Scientist: This site has a distinctive phenylalanine, on a strand at the very start of the target's chain. The target is an RNA polymerase Rpb7-like N-terminal domain-containing protein from Rhodophyta, or possibly one domain of it.

Target sequence: MGFFVVKLVKYLQVHPRFFNASLSDTLKQRLISEVEGQFAGRHGFIVIVQKIEEPIPVGEIDSSTGFAVFPIKYHALVFRPFRGEVLDSIVTRVLPLGFLASAGPLDIFVSHHCLPSDMKYDQQGECWVSINQADKIENKTAVRLKLIGLKVEATKMLATGSMKEDFLGPIASSADYI

Starting 63-residue minibinder: MDKRQIRAEVQTVLYQILNNYGLSKKEQEDLIDRYGERMKEKYGFNPDRIVARAKKRIERRDR

Co-folded model of the target and the binder:
């Protein structure tokens, strides 16, 4: 959820002085450096390039610059969160006010108001524990969250989350999370 | 950004790659390796243990 492999196109400009046997490798390295870790508009945040389609087409000269322009088709893993989405995350810090978690590049705060009402903060244990002690939220716990607020900045994504619905909270197979 | 956040980012991304059934096992392994190298370059964080666990899980998976 929130993560998708998508097909994208990036136009790269290369000066003809760089036309040599390594041009294909040069284009691939520039593509990766220009798109990875950047926003791609409506496609969201580009986490990693999965593959670059070959063969790379013959570039066309842009008469205004003199550079060749290459349309590079590629596949990338993107992250595109939406308010109201459910995401799996890992707790990074536990606080009296709630907890922090991460889902890929997204930092998520869950207020204590957004926890089930039967959870209590244990300062000594640095965790949140349900009354029956069946559920525990501590550092490195995998938790399923609903995004209730989302703010996207140039290099950072911040969110607020909730665990108050029945399908949310600690993931039973946390030991299987890598 | 602290090491806990970096580790969680890496773990959650690798988990998503493992669960992307549109990718072959080979594609998943290649992507995991490349993502690990990128995160090492980006943060100076050594992801090798997490990457190794992810690849071992692919090898053991019966699908």
């Amino acid at each position: 959820m929130g993560f998708f492999v998508v097909k994208l196109v990036k136009y790269l400009q290369v000066h003809p002085r760089f036309f040599n046997a390594s041009l294909s490798d040069t284009l691939k390295q520039r593509l990766i450096s220009e798109v990875e870790g950047q926003f791609a508009g409506r496609h969201g945040f580009i986490v990693i390039v999965q593959k670059i389609e070959e063969p790379i087409p013959v570039g066309e000269i842009d008469s205004s610059t003199g550079f060749a322009v290459f349309p590079i088709k590629y596949h990338a893993l993107v992250f595109r969160p939406f308010r109201g989405e459910v995401l799996d995350s890992i707790v990074t810090r536990v606080l009296p006010l709630g907890f922090l978690a991460s889902a890929g590049p997204l930092d998520i705060f869950v207020s204590h108001h957004c926890l089930p009402s039967d959870m209590k903060y244990d300062q000594q244990g640095e965790c949140w524990v349900s009354i029956n002690q069946a559920d525990k939220i501590e550092n490195k716990t995998a938790v399923r969250l609903k995004l209730i607020g989302l703010k996207v900045e140039a290099t950072k994504m911040l969110a607020t989350g909730s665990m108050k619905e029945d399908f949310l909270g600690p993931i039973a197979s946390s030991a299987d999370y890598i | 950004m602290d090491k806990r956040q970096i580790r969680a980012e890496v773990q959650t991304v690798l988990y998503q790659i493992l669960n992307n059934y549109g990718l072959s096992k080979k594609e998943q392994e290649d992507l995991i390796d490349r993502y690990g190298e990128r995160m090492k370059e980006k943060y100076g964080f050594n992801p090798d243990r997490i990457v190794a666990r992810a690849k071992k899980r692919i090898e053991r998976r019966d699908r």

How does the binder sit?

Colleague: Its first helix lies across that phenylalanine, target F3, and target I90, G104 and P105. The second covers target V47, I48 and E36, and the third reaches the target's C-terminal tail. Every structure and binding change here is computed, and none is measured.

Scientist: The first round is Q11E/Q16W, both in the binder's first helix. How does it do?

Colleague: It ranks far worse than the start. Q16 touched target F3, while W16 also reaches M1, F79, A103 and G104, and E11 settles against target I90. But the second helix loses some contact with target I48, so the bulky ring may come at a cost elsewhere.

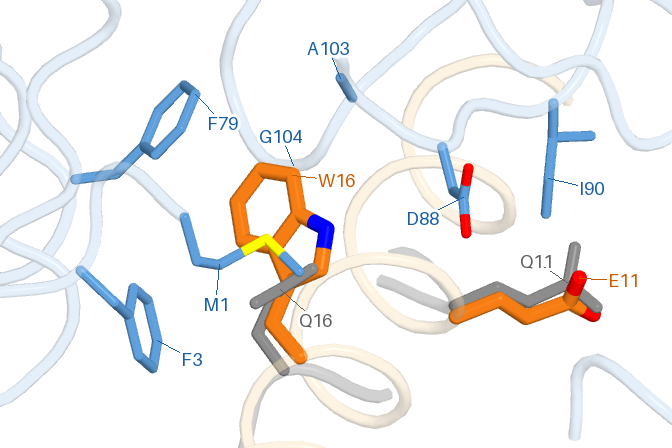
Q11E/Q16W near target F3, F79 and I90, with old side chains gray, new ones orange and target residues blue. In every panel, a dashed line is a polar contact in that particular model; a bond that most other predictions lack is treated as absent in the text.

Scientist: And Q5F/Q16S?

Colleague: That ranks lower than the start. The pose changes: position 5 leaves target T92 for the greasy patch around F3, F79 and P105, while S16 trades target F3 for a hydrogen bond to Q50. Evidently, reaching that patch with a ring is not enough.

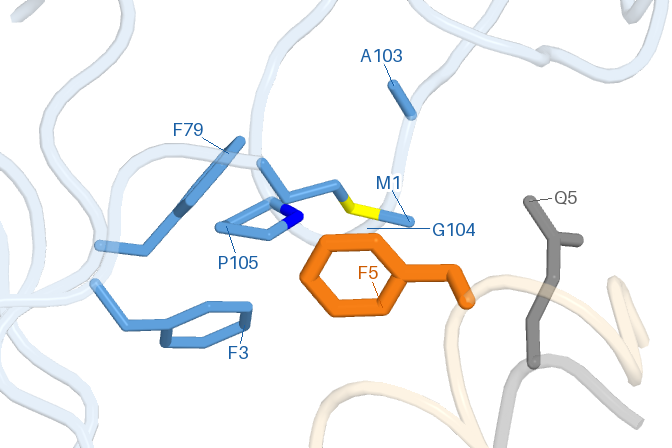
Q5F near target F3, F79 and P105, with the old binder laid onto the new pose.

Scientist: What about L23Q/E27D, in the loop and second helix?

Colleague: The modelled interface deteriorates sharply, with no reliable placement of the binder. L23 rested on target Q50, which E27 only grazed. Losing the leucine's nonpolar surface is a possible cause.

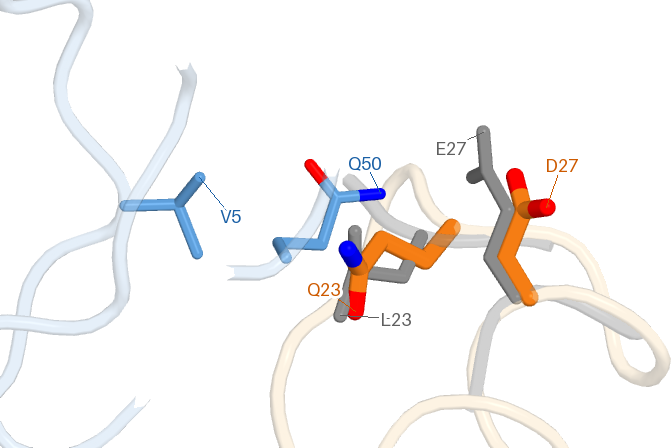
L23Q/E27D laid onto the earlier pose, near target V5 and Q50.

Scientist: How does A8V/R34K fare?

Colleague: Predicted affinity decreases greatly. V8 touches target I90 as alanine did. R34 made a salt bridge to target E36 and a hydrogen bond to the V49 backbone, whereas K34 bonds to the Q50 backbone and has no bridge. Binder E9 also leaves target G104 and P105, so either swap could be responsible.

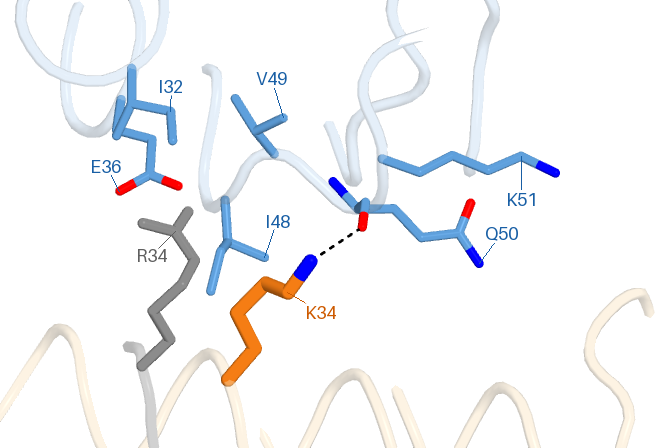
R34K near target E36, V49 and Q50.

Scientist: What happens with T12V/L23N?

Colleague: It is expected to be a much weaker binder, and its position is uncertain. T12 lay against target I90 and A103 and hydrogen-bonded to the G104 backbone. Valine has a similar shape but no hydroxyl. However, L23 has again turned polar, which may also matter.

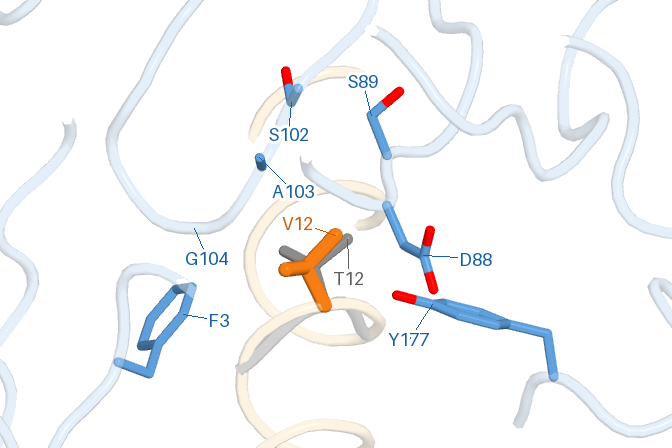
T12V laid onto the earlier pose, near target A103, G104 and Y177.

Scientist: And R4S/E27Q?

Colleague: It ranks far lower, without a dependable pose. R4 leaned on target T92 and N139, probably beyond serine's reach, and E27 hardly met the target. Those modest contacts don't readily explain such a drop.

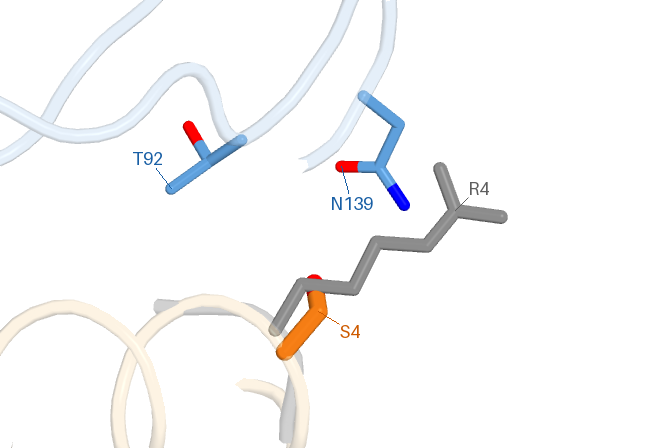
R4S laid onto the earlier pose, near target T92 and N139.

Scientist: What does Q5Y/Q11L do?

Colleague: Predicted affinity decreases steeply. Q5 sat on target T92, and Q11 brushed I90 and the tail. The variant cannot be placed with confidence, so the cause is unclear.

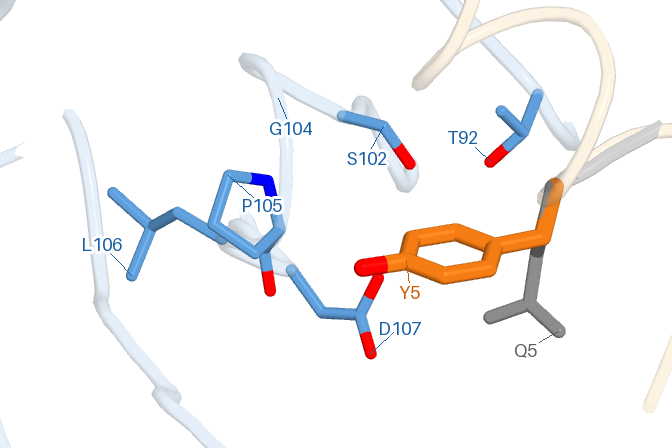
Q5Y laid onto the earlier pose, near target T92, S102 and G104.

Scientist: How about A8G/E9N?

Colleague: This ranks much worse than the start, with no trustworthy pose. A8 met target I90, and E9 lay on G104 and P105. Both swaps shorten a contacting residue, and glycine may also loosen the helix.

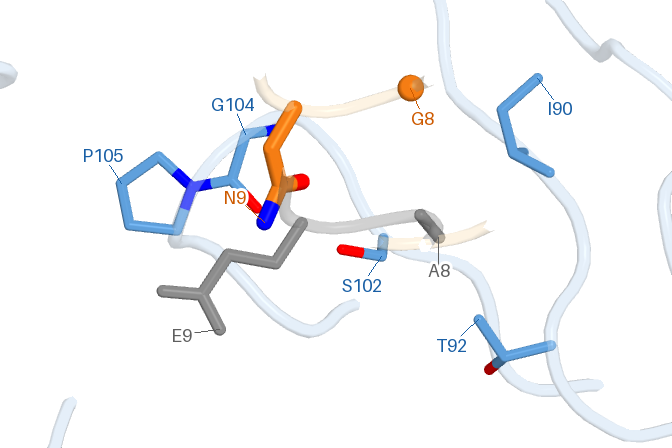
A8G/E9N near target I90, G104 and P105.

Scientist: Then R4S/I50M, in the first and third helices?

Colleague: The modelled interface deteriorates badly. S4 loses arginine's contacts, and M50 skims target I178 as isoleucine did. Binder T12 slips off target S89 and I90 toward F3. Both rounds containing R4S suggest the arginine helps, though neither isolates it.

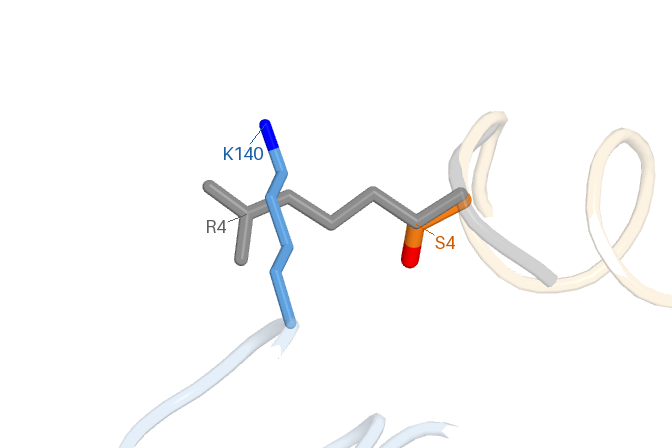
R4S near target K140, with the old binder laid onto the new pose.

Scientist: What comes of E9W/Q16A?

Colleague: Predicted affinity increases, making this the current lead. E9 touched target G104 and P105, and W9 extends that to F3, F79 and A103. A broad ring plausibly suits this nonpolar patch better than a charge does. A16 stays on target F3 and may leave room for the shift in pose, in which binder R7 gains a salt bridge to target D176. Both swaps carry forward and share the credit.

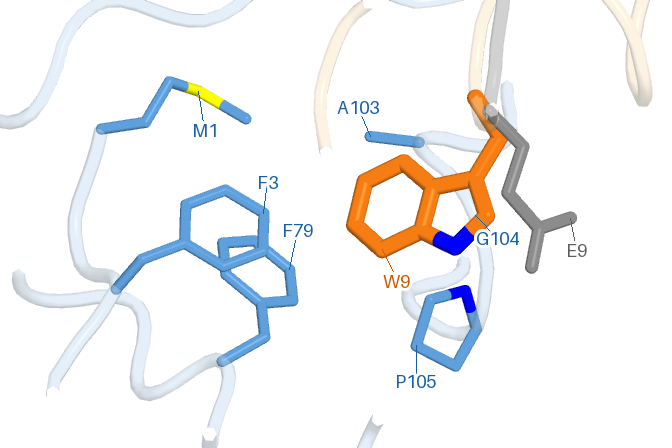
E9W near target F3, F79 and P105, with the old binder laid onto the new pose.

Scientist: On that background, W9F/R57E?

Colleague: It ranks far below the current lead. F9 keeps most of tryptophan's contacts but loses target A103. R57 bonded to the target's Y177 backbone and touched I178, while E57 makes no lasting contact, and the bridge from binder R7 goes too. The acidic tail may repel glutamate, so the smaller ring need not be the cause.

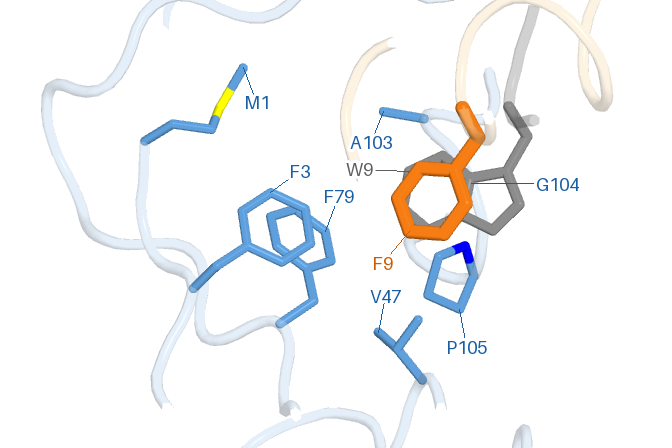
W9F near target F3, F79 and A103.

Scientist: And V13Y/R38K?

Colleague: That is expected to bind far more weakly. Y13 touches the same target F3 and V47 as valine, and K38 keeps the salt bridge to target E36, though with less packing. Binder I17 and L23 lose target L77 and V5, perhaps because tyrosine crowds the helix.

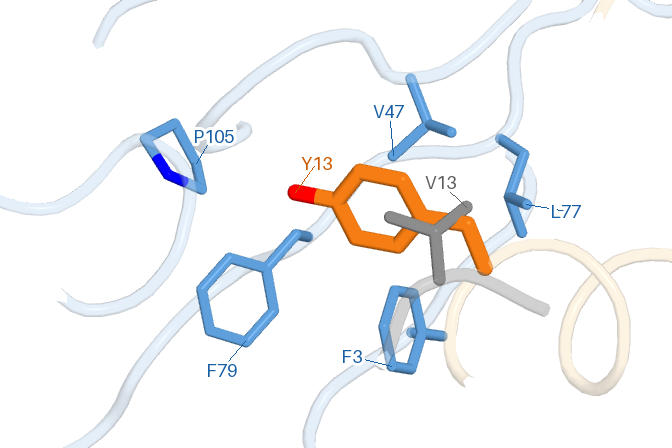
V13Y near target F3, V47 and L77.

Scientist: What about G22Q/Y35F, in the loop and second helix?

Colleague: The modelled interface improves, and this becomes the current lead, with both swaps kept. G22 had no stable contact, but Q22 rests on target V5 and hydrogen-bonds to its backbone. F35 covers target V47 and I48 as tyrosine did, and that nonpolar surface may prefer a ring without a hydroxyl. Binder Q5 also gains a hydrogen bond to target S102. The two contributions can't be separated.

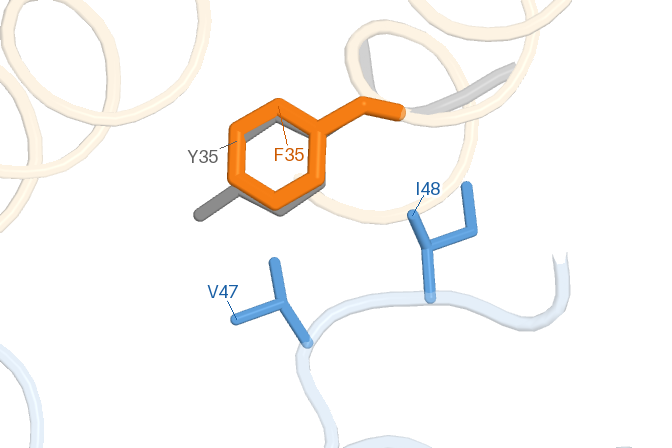
Y35F against target V47 and I48.

Scientist: How does W9Y/A54F compare?

Colleague: It ranks much lower than the current lead. Y9 keeps target G104 and P105 but loses F3, V47 and F79. A54 touched target I178, and the bulkier F54 does not hold that contact. Tryptophan seems to span the patch best, although each replacement came with another swap.

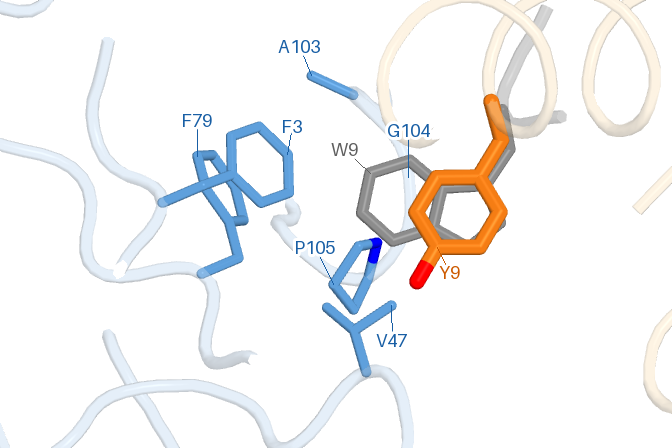
W9Y near target F3, F79 and P105.

Scientist: And Q22L/R38N?

Colleague: Predicted affinity is about unchanged, so the current lead stays. L22 gives up glutamine's hold on target V5, and N38 replaces the salt bridge to target E36 with a hydrogen bond. Binder R34 takes over the bridge, which may compensate.

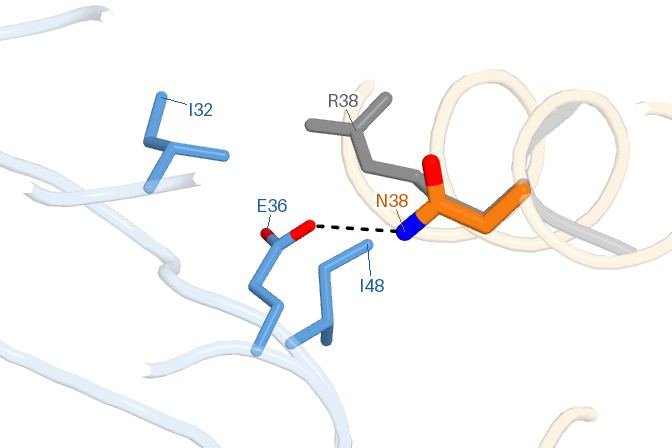
R38N near target I32, E36 and I48.

Scientist: What does A8N/Q11R give?

Colleague: It ranks level with the current lead and is not kept. A8 only grazed the tail, whereas N8 touches target I90 and bonds to the D88 backbone. R11 loses glutamine's hydrogen bonds to the target's Y177 and I178 backbone. Gains and losses appear to cancel.

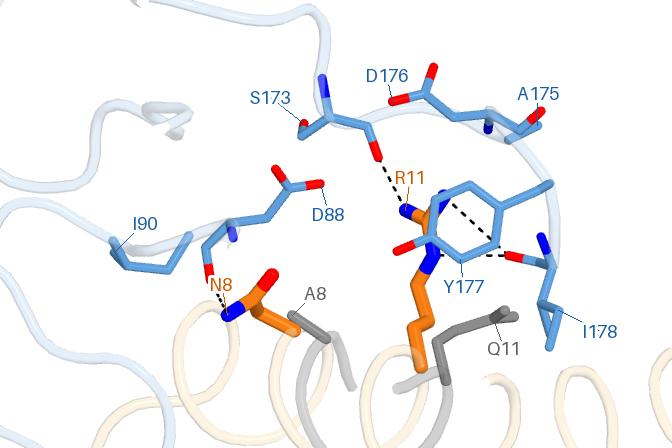
A8N/Q11R near target D88, I90 and Y177.

Scientist: How about Y15F/I50L?

Colleague: The modelled interface holds roughly steady, as does the current lead. F15 lies on target Y177 and I178 just as tyrosine did, suggesting the hydroxyl is dispensable. L50 meets target I178 more lightly than isoleucine.

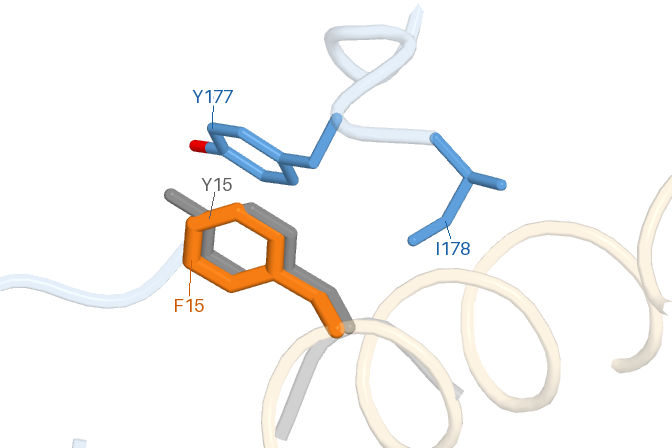
Y15F against target Y177 and I178.

Scientist: And Q5W/Y15M?

Colleague: That ranks worse than the current lead. W5 keeps target I90 and trades the hydrogen bond to S102 for one to the G104 backbone, while M15 keeps tyrosine's partners. Further away, binder I17 loses target L77 and Q22 loses its backbone bond, so the larger ring may disturb how the helix sits.

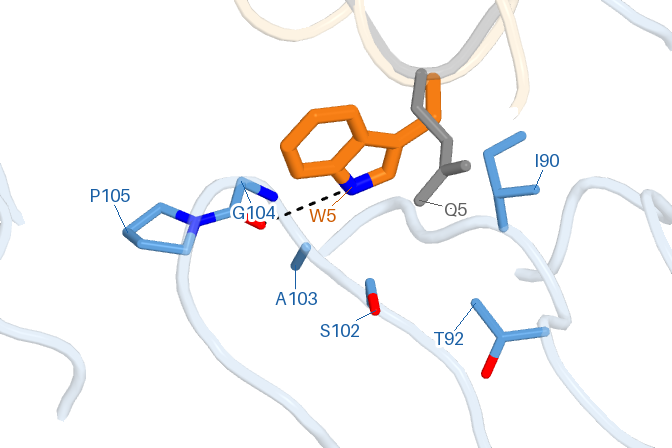
Q5W near target I90, S102 and G104.

Scientist: Which design is best overall?

Colleague: The one carrying E9W/Q16A/G22Q/Y35F. It ranks far better than the start, and its interface is predicted with confidence.

Final sequence: MDKRQIRAWVQTVLYAILNNYQLSKKEQEDLIDRFGERMKEKYGFNPDRIVARAKKRIERRDR

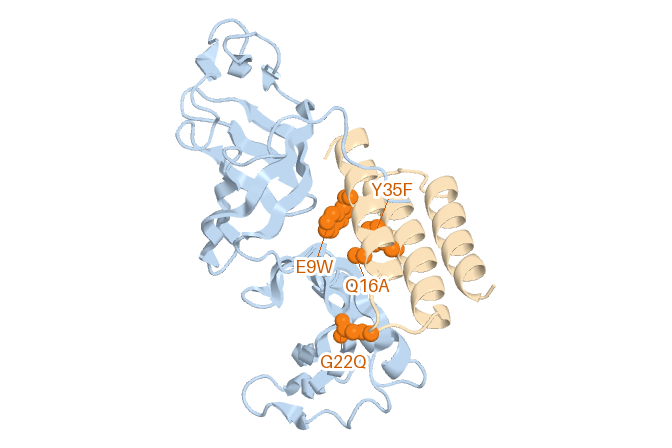
The whole final complex, with the target pale blue, the binder pale orange and side chains that differ from the start as orange spheres.

Scientist: So what does this target want from a binder?

Colleague: The predictions favor tryptophan at binder position 9, spread over target F3, V47, F79, G104 and P105, with compact T12, V13 and A16 alongside. They favor nonpolar side chains at binder 23, 31 and 35 along target V5, V47, I48 and Q50, and a partner for target E36, such as arginine at 34 or 38. The target's tail is held by binder R7, Q11 and R57 through polar contacts, and by a ring at 15.

There is some apparent freedom at binder 11, 22, 38 and 50. The predictions disfavor designs with aromatics at 5, 13, 16 or 54, smaller residues at 9, polar ones at 23, serine at 4 or glutamate at 57. Every swap came in a pair, so these preferences remain inferences.